# Designing a minibinder for a Paenibacillus DUF1795 protein

The target is a DUF1795 domain-containing protein from Paenibacillus.

Target sequence: MRIESINKQASMTFEFVQSEEGPLPAIIFSIAIQDNGYDGENREAWFSLSDVAAFQSALAQLHFLRKGTASLESMSPQECKLTIQSVNRKGDFVMEYLLSKHVYLEHTSATRSVSGAFDMNPSDLERFAKFLSAFVSEESL

Starting binder: SMTKEEAKERLKELAEEFEDAYVEYVELVEEGEDTSEVEQEIKEIVEEFIEVASELLGVPVDLLSGAPPDDSEELIKWAIQYLFLARKITR

Modelled complex:
Amino acid sequence: MRIESINKQASMTFEFVQSEEGPLPAIIFSIAIQDNGYDGENREAWFSLSDVAAFQSALAQLHFLRKGTASLESMSPQECKLTIQSVNRKGDFVMEYLLSKHVYLEHTSATRSVSGAFDMNPSDLERFAKFLSAFVSEESL
Amino acid sequence: SMTKEEAKERLKELAEEFEDAYVEYVELVEEGEDTSEVEQEIKEIVEEFIEVASELLGVPVDLLSGAPPDDSEELIKWAIQYLFLARKITR
């Protein structure tokens, strides 16, 4: 799944890697950002299934209503955070993103990260919601 | 001291123990029963998660440690983060 900014100068790739079943089910996605030389990748971002399901539902509502916000965060220390929100009722939406990785050093920890925002099409919002629906069907909940 | 492979195997065992404790926690909450014993078990599992993850990653325990919340629901959310860390570093 690839989401390109309206001006075509930024993109996000969001790919399914694996799902894990059990009492605390999870989905792993590989996420990449390319944004004017501020590029980043997390090939193994972990999400709870319930959080992905809530995000998918919020995306569908955001697309239908042209109003509101949809947010998703990874389970492990904030390695991925996405926020999509309407900026007007004309179908203008902004994707805000953070991708980060923890770096463990001898005496401390740090993060390696990329963050930003870009304008996105309502058609890509619909495509993203449909893409996620394959992983969060009521039958897999 | 553990080898890297022994640490991964132990984290997988602890993840299974946590999931069993989590299922018990959910059942007790649904029945309106006392959860204090299973909460203590979860804290002990997280303590060992931290020790074994420290060995696997080669970092001091203090970089991974955190204080368990007093609130029951916050404790579970806090502990689940360690489960996901364990899943990630053993994959």

All structures and affinities here are computed predictions, with no experimental measurements behind them.

## Round 1: V59I, L63F, K77Y, I80T

With V59I, L63F, K77Y and I80T together, predicted affinity is essentially unchanged. In the binder's loop, I59 still rests on target Y104, while F63 gives up leucine's contact with target T108 for P77, H102 and a backbone hydrogen bond to Q78. On helix 3, Y77 and T80 both reach target M75. Binder L64 loses target Y104, so gains and losses may cancel. The starting design remains the baseline.

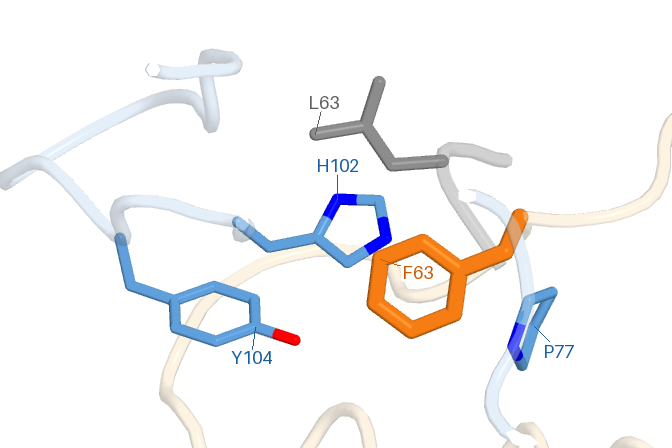
L63F near target P77, H102 and Y104, with the old binder laid onto the new pose (old side chain gray, new orange, target residues blue). Dashes in these pictures mark polar contacts in a single prediction; only those that persist from model to model count as bonds in the text.

## Round 2: K88R

K88R lowers predicted affinity. The lysine, on helix 3, lies against target W46 and forms a salt bridge with E79. Arginine preserves both and adds target P77, but binder F84 loses W46 and binder R91 no longer packs against target E44. The bulkier guanidinium may unsettle its neighbours despite carrying the same charge. Lysine stays.

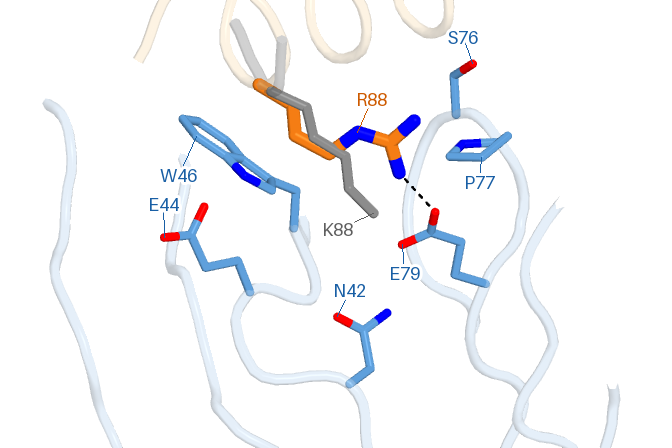
K88R among target E44, W46, P77 and E79.

## Round 3: K88E

Predicted affinity is far lower with K88E, and the model cannot place the binder reliably. The mutation puts a carboxylate where lysine pairs with target E79, with target E44 also nearby. Charge repulsion is the likely cause, and the baseline is unchanged.

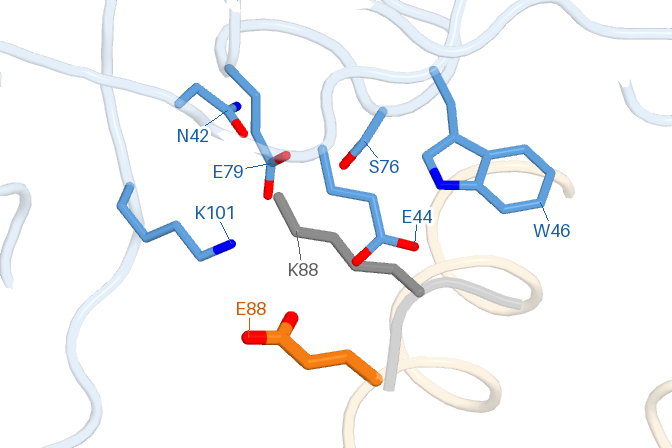
K88E with target E44, W46, E79 and K101.

## Round 4: L63F

L63F on its own raises predicted affinity. Leucine in this binder loop touches only target T108, whereas phenylalanine spans Y104, T108 and S109. The broad ring probably covers this patch more fully. On helix 3, binder L85 also gains a main-chain hydrogen bond with target S76. These are different F63 contacts from those in round 1, suggesting that the accompanying mutations matter there. This design becomes the baseline.

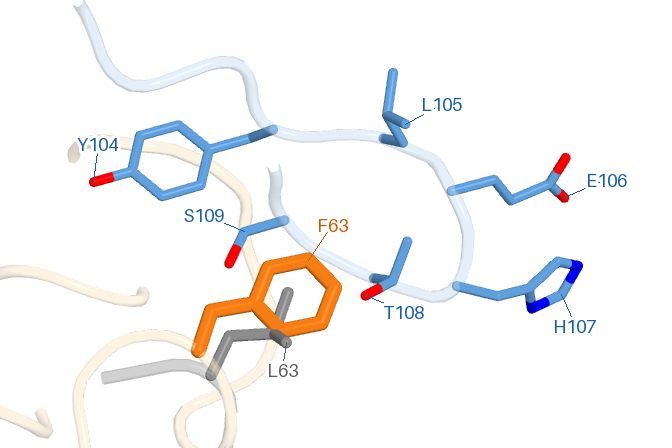
L63F beside target Y104, T108 and S109.

## Round 5: Y82Q

Y82Q gives lower predicted affinity. Neither residue at this helix 3 position makes a lasting contact with the target, so the interface offers no explanation. The tyrosine may support the binder's own fold, and it is retained.

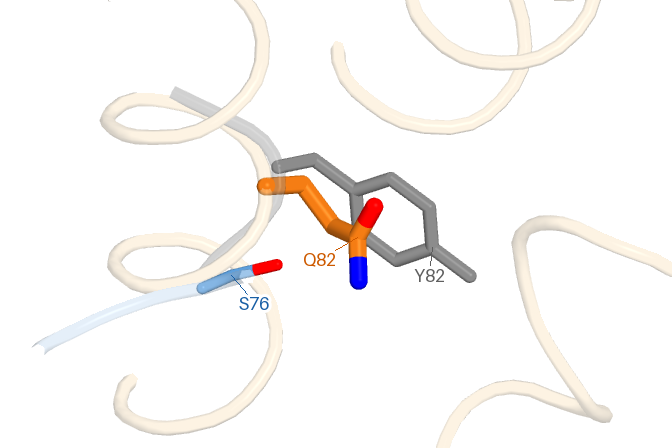
Y82Q with target S76.

## Round 6: E19K, F63Y, L64F, K88F

Combining E19K, F63Y, L64F and K88F sends predicted affinity sharply lower, leaving the binder's position uncertain. In the baseline, E19 on helix 1 meets target P23, F63 covers the Y104 patch and L64 only grazes it. K88 pairs with target E79 and now also hydrogen-bonds to the E44 backbone, and phenylalanine can do neither. That loss is a plausible cause, though this round cannot separate the mutations. None is kept.

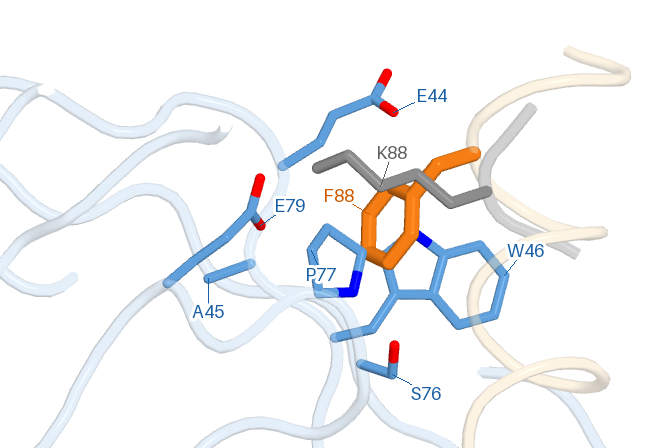
K88F near target E44, W46 and E79, with the variant laid onto the baseline pose.

## Round 7: F18M, Y22K, F63I, R91K

For F18M, Y22K, F63I and R91K, predicted affinity is much lower and no dependable complex emerges. The set removes the helix 1 rings that contact target L24, along with the loop ring on Y104. It also shortens the terminal arginine, which hydrogen-bonds to target Q18, pairs with E44 and lies against I28 and W46. Any of these losses could contribute, and the baseline stands.

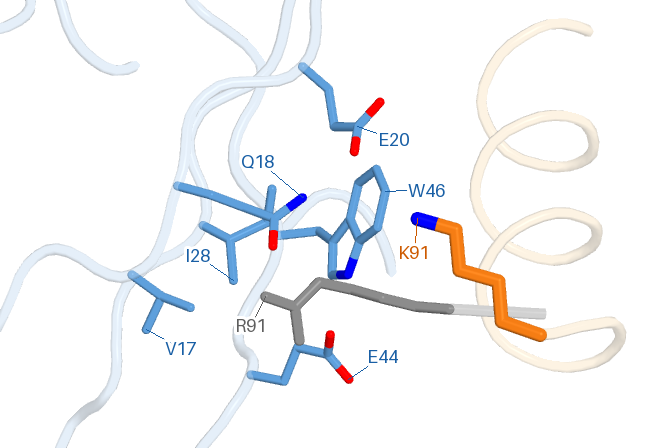
R91K near target Q18, I28, E44 and W46.

## Round 8: F18Y

Predicted affinity falls steeply with F18Y. Both rings contact target L24 from helix 1. Elsewhere, binder L57 and F63 pick up target Y104 and H102, respectively, while the hydrogen bond between binder L85 and target S76 disappears. These shifts hardly account for so large a drop. Perhaps the added hydroxyl is poorly accommodated in nonpolar surroundings. Phenylalanine stays.

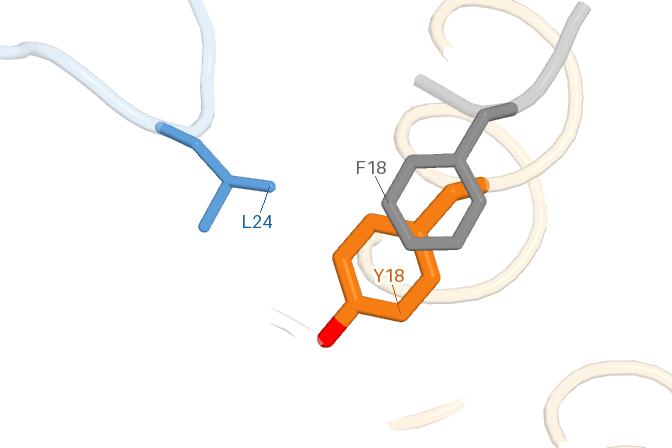
F18Y next to target L24.

## Round 9: E19T, L64A, Q81E, R91M

E19T, L64A, Q81E and R91M leave predicted affinity far lower, with no trustworthy placement of the binder. Threonine and alanine shorten side chains that meet target P23 and Y104, and Q81E puts a negative charge on helix 3 beside target S76. Methionine could mimic the aliphatic stem of R91, but not its polar interactions with target Q18 and E44. The individual costs are unresolved, and the set is discarded.

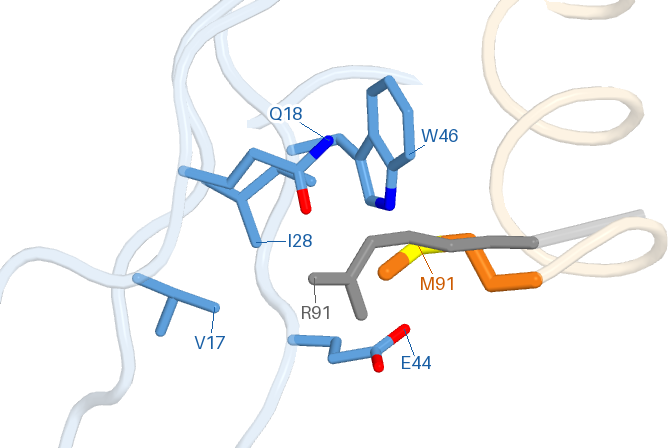
R91M near target Q18, I28, E44 and W46, with the variant laid onto the baseline pose.

## Round 10: Y22F, F63D, Q81R, F84W

The set Y22F, F63D, Q81R and F84W has much lower predicted affinity, and its binding mode is unresolved. Baseline F84 projects from helix 3 among target A26, W46, S48 and M75, where tryptophan may be too large. Aspartate replaces the ring on the Y104 patch with a small charged group, arginine adds charge by target S76, and Y22F removes a hydroxyl near L24. No single cause can be assigned, and the baseline holds.

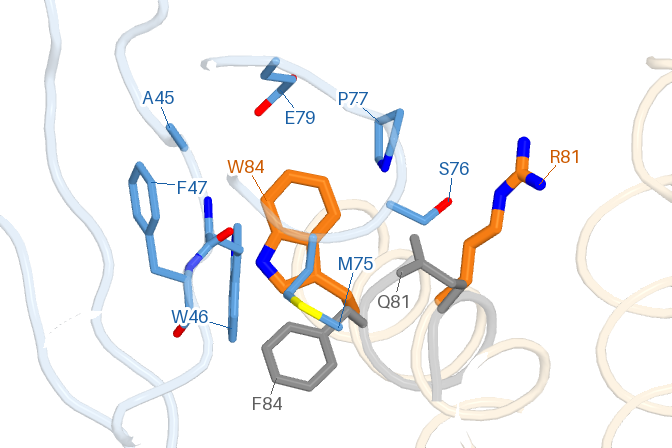
F84W and Q81R near target W46, M75 and S76, with the variant laid onto the baseline pose.

## Round 11: K88F

K88F alone makes predicted affinity far lower, and the model again finds no convincing arrangement. A ring could in principle pack against target W46 and P77, but it cannot replace the ammonium group that serves E79 and the E44 backbone. This mutation could therefore be enough to explain round 6, without clearing its companions. It is dropped.

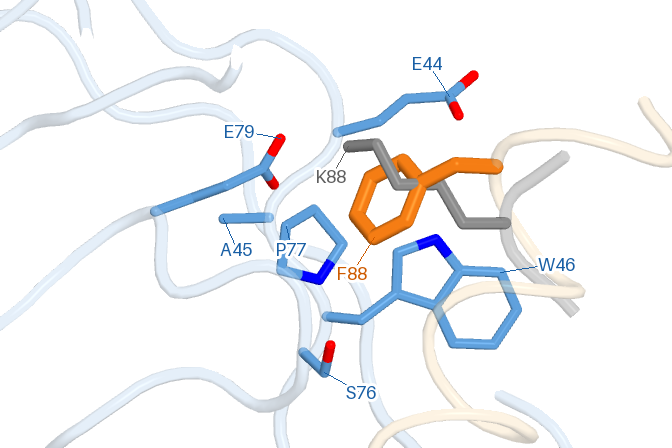
K88F by target E44, W46, P77 and E79, with the variant laid onto the baseline pose.

## Round 12: K88Q

With K88Q, predicted affinity is again much lower. Glutamine still touches target W46 and hydrogen-bonds to S76 and E79, but the salt bridge, the bond to the E44 backbone and the P77 contact are gone. Binder R91 also loses its packing on E44. Taken with the arginine, glutamate and phenylalanine variants, this suggests that the site needs both a positive charge and lysine's slim shape. K88 remains.

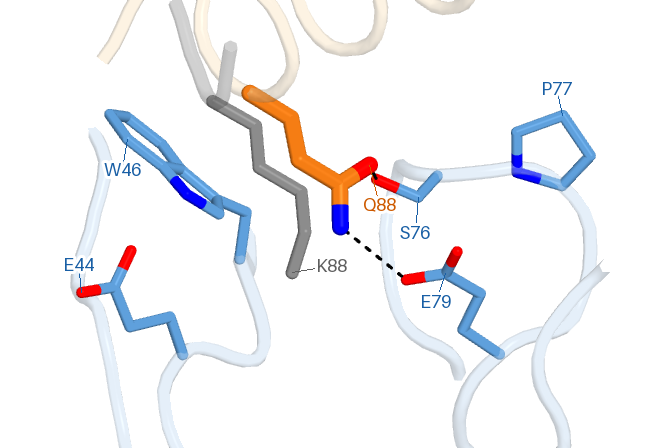
K88Q with target E44, W46, S76 and E79.

## Round 13: F49M, V52A, K77H, L85F

Predicted affinity is higher with F49M, V52A, K77H and L85F. Positions 49 and 52, on helix 2, make no persistent target contact before or after. On helix 3, H77 reaches target M75, which lysine did not, and F85 keeps a backbone hydrogen bond to S76. Binder I80 also gains target M75, and R87 forms a salt bridge with target E20, although Q81 and R91 lose packing on S76 and E44, respectively.

Helix 3 may be better seated, but no one mutation can take the credit, and Y77 also reaches M75 in round 1 without a net gain. All four mutations enter the baseline.

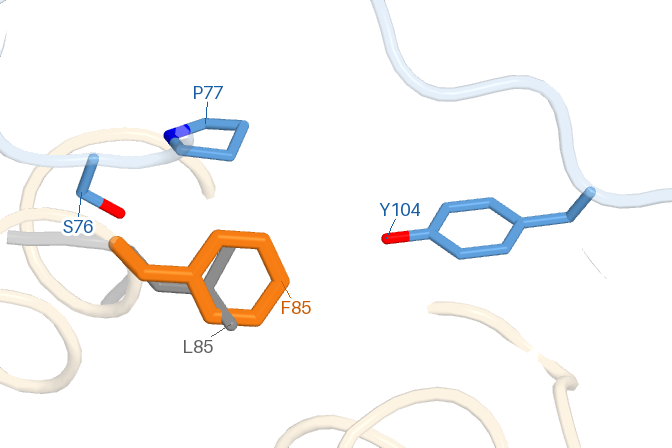
L85F near target S76, P77 and Y104.

## Round 14: E19M, L83M, R87A, R91V

Together, E19M, L83M, R87A and R91V bring predicted affinity far lower, and the binder cannot be positioned with confidence. R87 on helix 3 pairs with target E20, hydrogen-bonds to the L24 backbone and leans on W46, all beyond alanine's means. Valine likewise forfeits the polar contacts of R91. Losing both arginines probably matters more than placing methionines by target P23 and L24, though that is not tested separately. The baseline is retained.

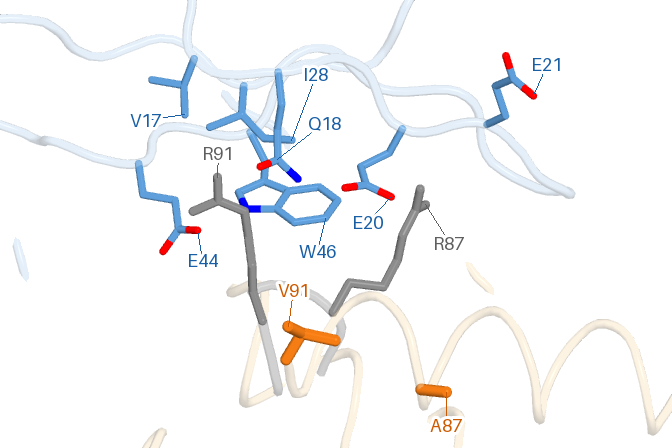
R91V and R87A with target Q18, E20, E44 and W46.

## Round 15: F18T, I80M, F84K, F85M

F18T, I80M, F84K and F85M produce much lower predicted affinity and no credible docked structure. By now binder F84 contacts target A26, W46, F47, S48, M75 and S76, so lysine would put a charge into a largely nonpolar site. Threonine removes a ring from target L24, and the methionines alter residues beside L24, M75 and S76. F84K is a natural suspect but is not isolated. Nothing carries forward.

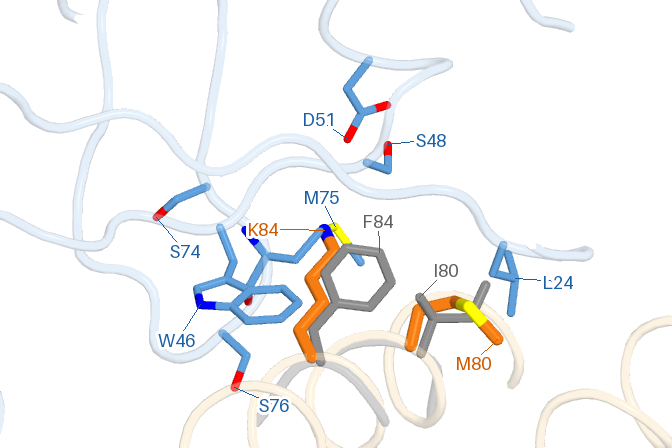
F84K and I80M near target L24, W46, S48 and M75, with the variant laid onto the baseline pose.

## Round 16: E55I

E55I leaves predicted affinity about where it was. Neither side chain at this helix 2 position engages the target consistently, which fits the lack of effect. The baseline keeps its glutamate.

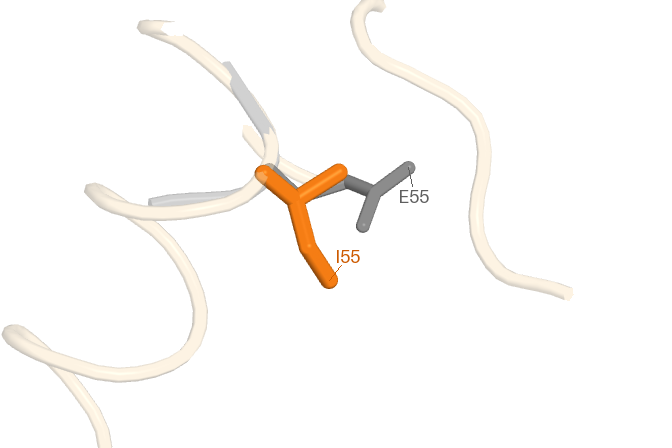
E55I, with no target residue close enough to draw.

## The best design

The best design comes from round 13 and carries F49M, V52A, L63F, K77H and L85F. Its predicted affinity is higher than that of the starting binder, and its interface is modelled with confidence.

Final binder: SMTKEEAKERLKELAEEFEDAYVEYVELVEEGEDTSEVEQEIKEIVEEMIEAASELLGVPVDFLSGAPPDDSEELIHWAIQYLFFARKITR

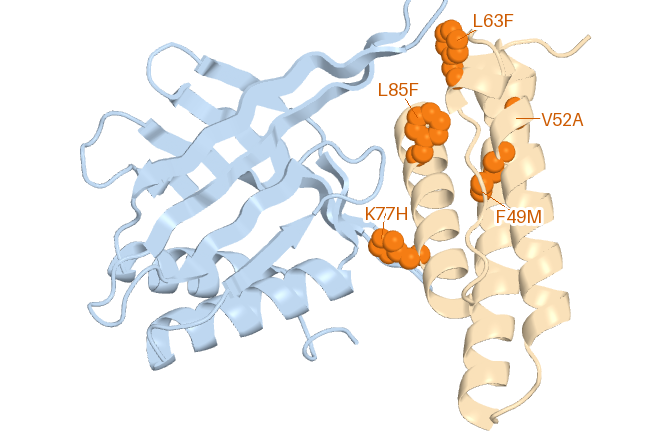
The final complex, with the target pale blue, the binder pale orange and the mutated side chains as orange spheres.

## What this target wants

The predictions favor an interface built on binder helix 3, with F84 against the target surface around A26, W46 and M75, and with K88, R87 and R91 meeting target E79, E20 and E44, respectively. Lysine at 88 is the best-supported requirement. The cases for F84 and the arginines rest on their contacts and on combined mutations.

On the flanks, the models favor nonpolar packing. Binder F18, Y22, I80 and L83 gather around target L24, with E19 and V23 against P23. In the binder's loop, phenylalanine is preferred to leucine at 63, covering target Y104 and T108 with support from V59 and L64. H77 and F85, by target M75 and S76, are favored only as part of a set that includes M49 and A52.

The predictions argue against replacing K88, even with arginine, and especially with an acidic or neutral residue. They also disfavor tyrosine at 18, glutamine at 82 and combinations that remove F84 or the interface arginines. Even a conservative mutation, or one with no target contact, can lower predicted affinity here.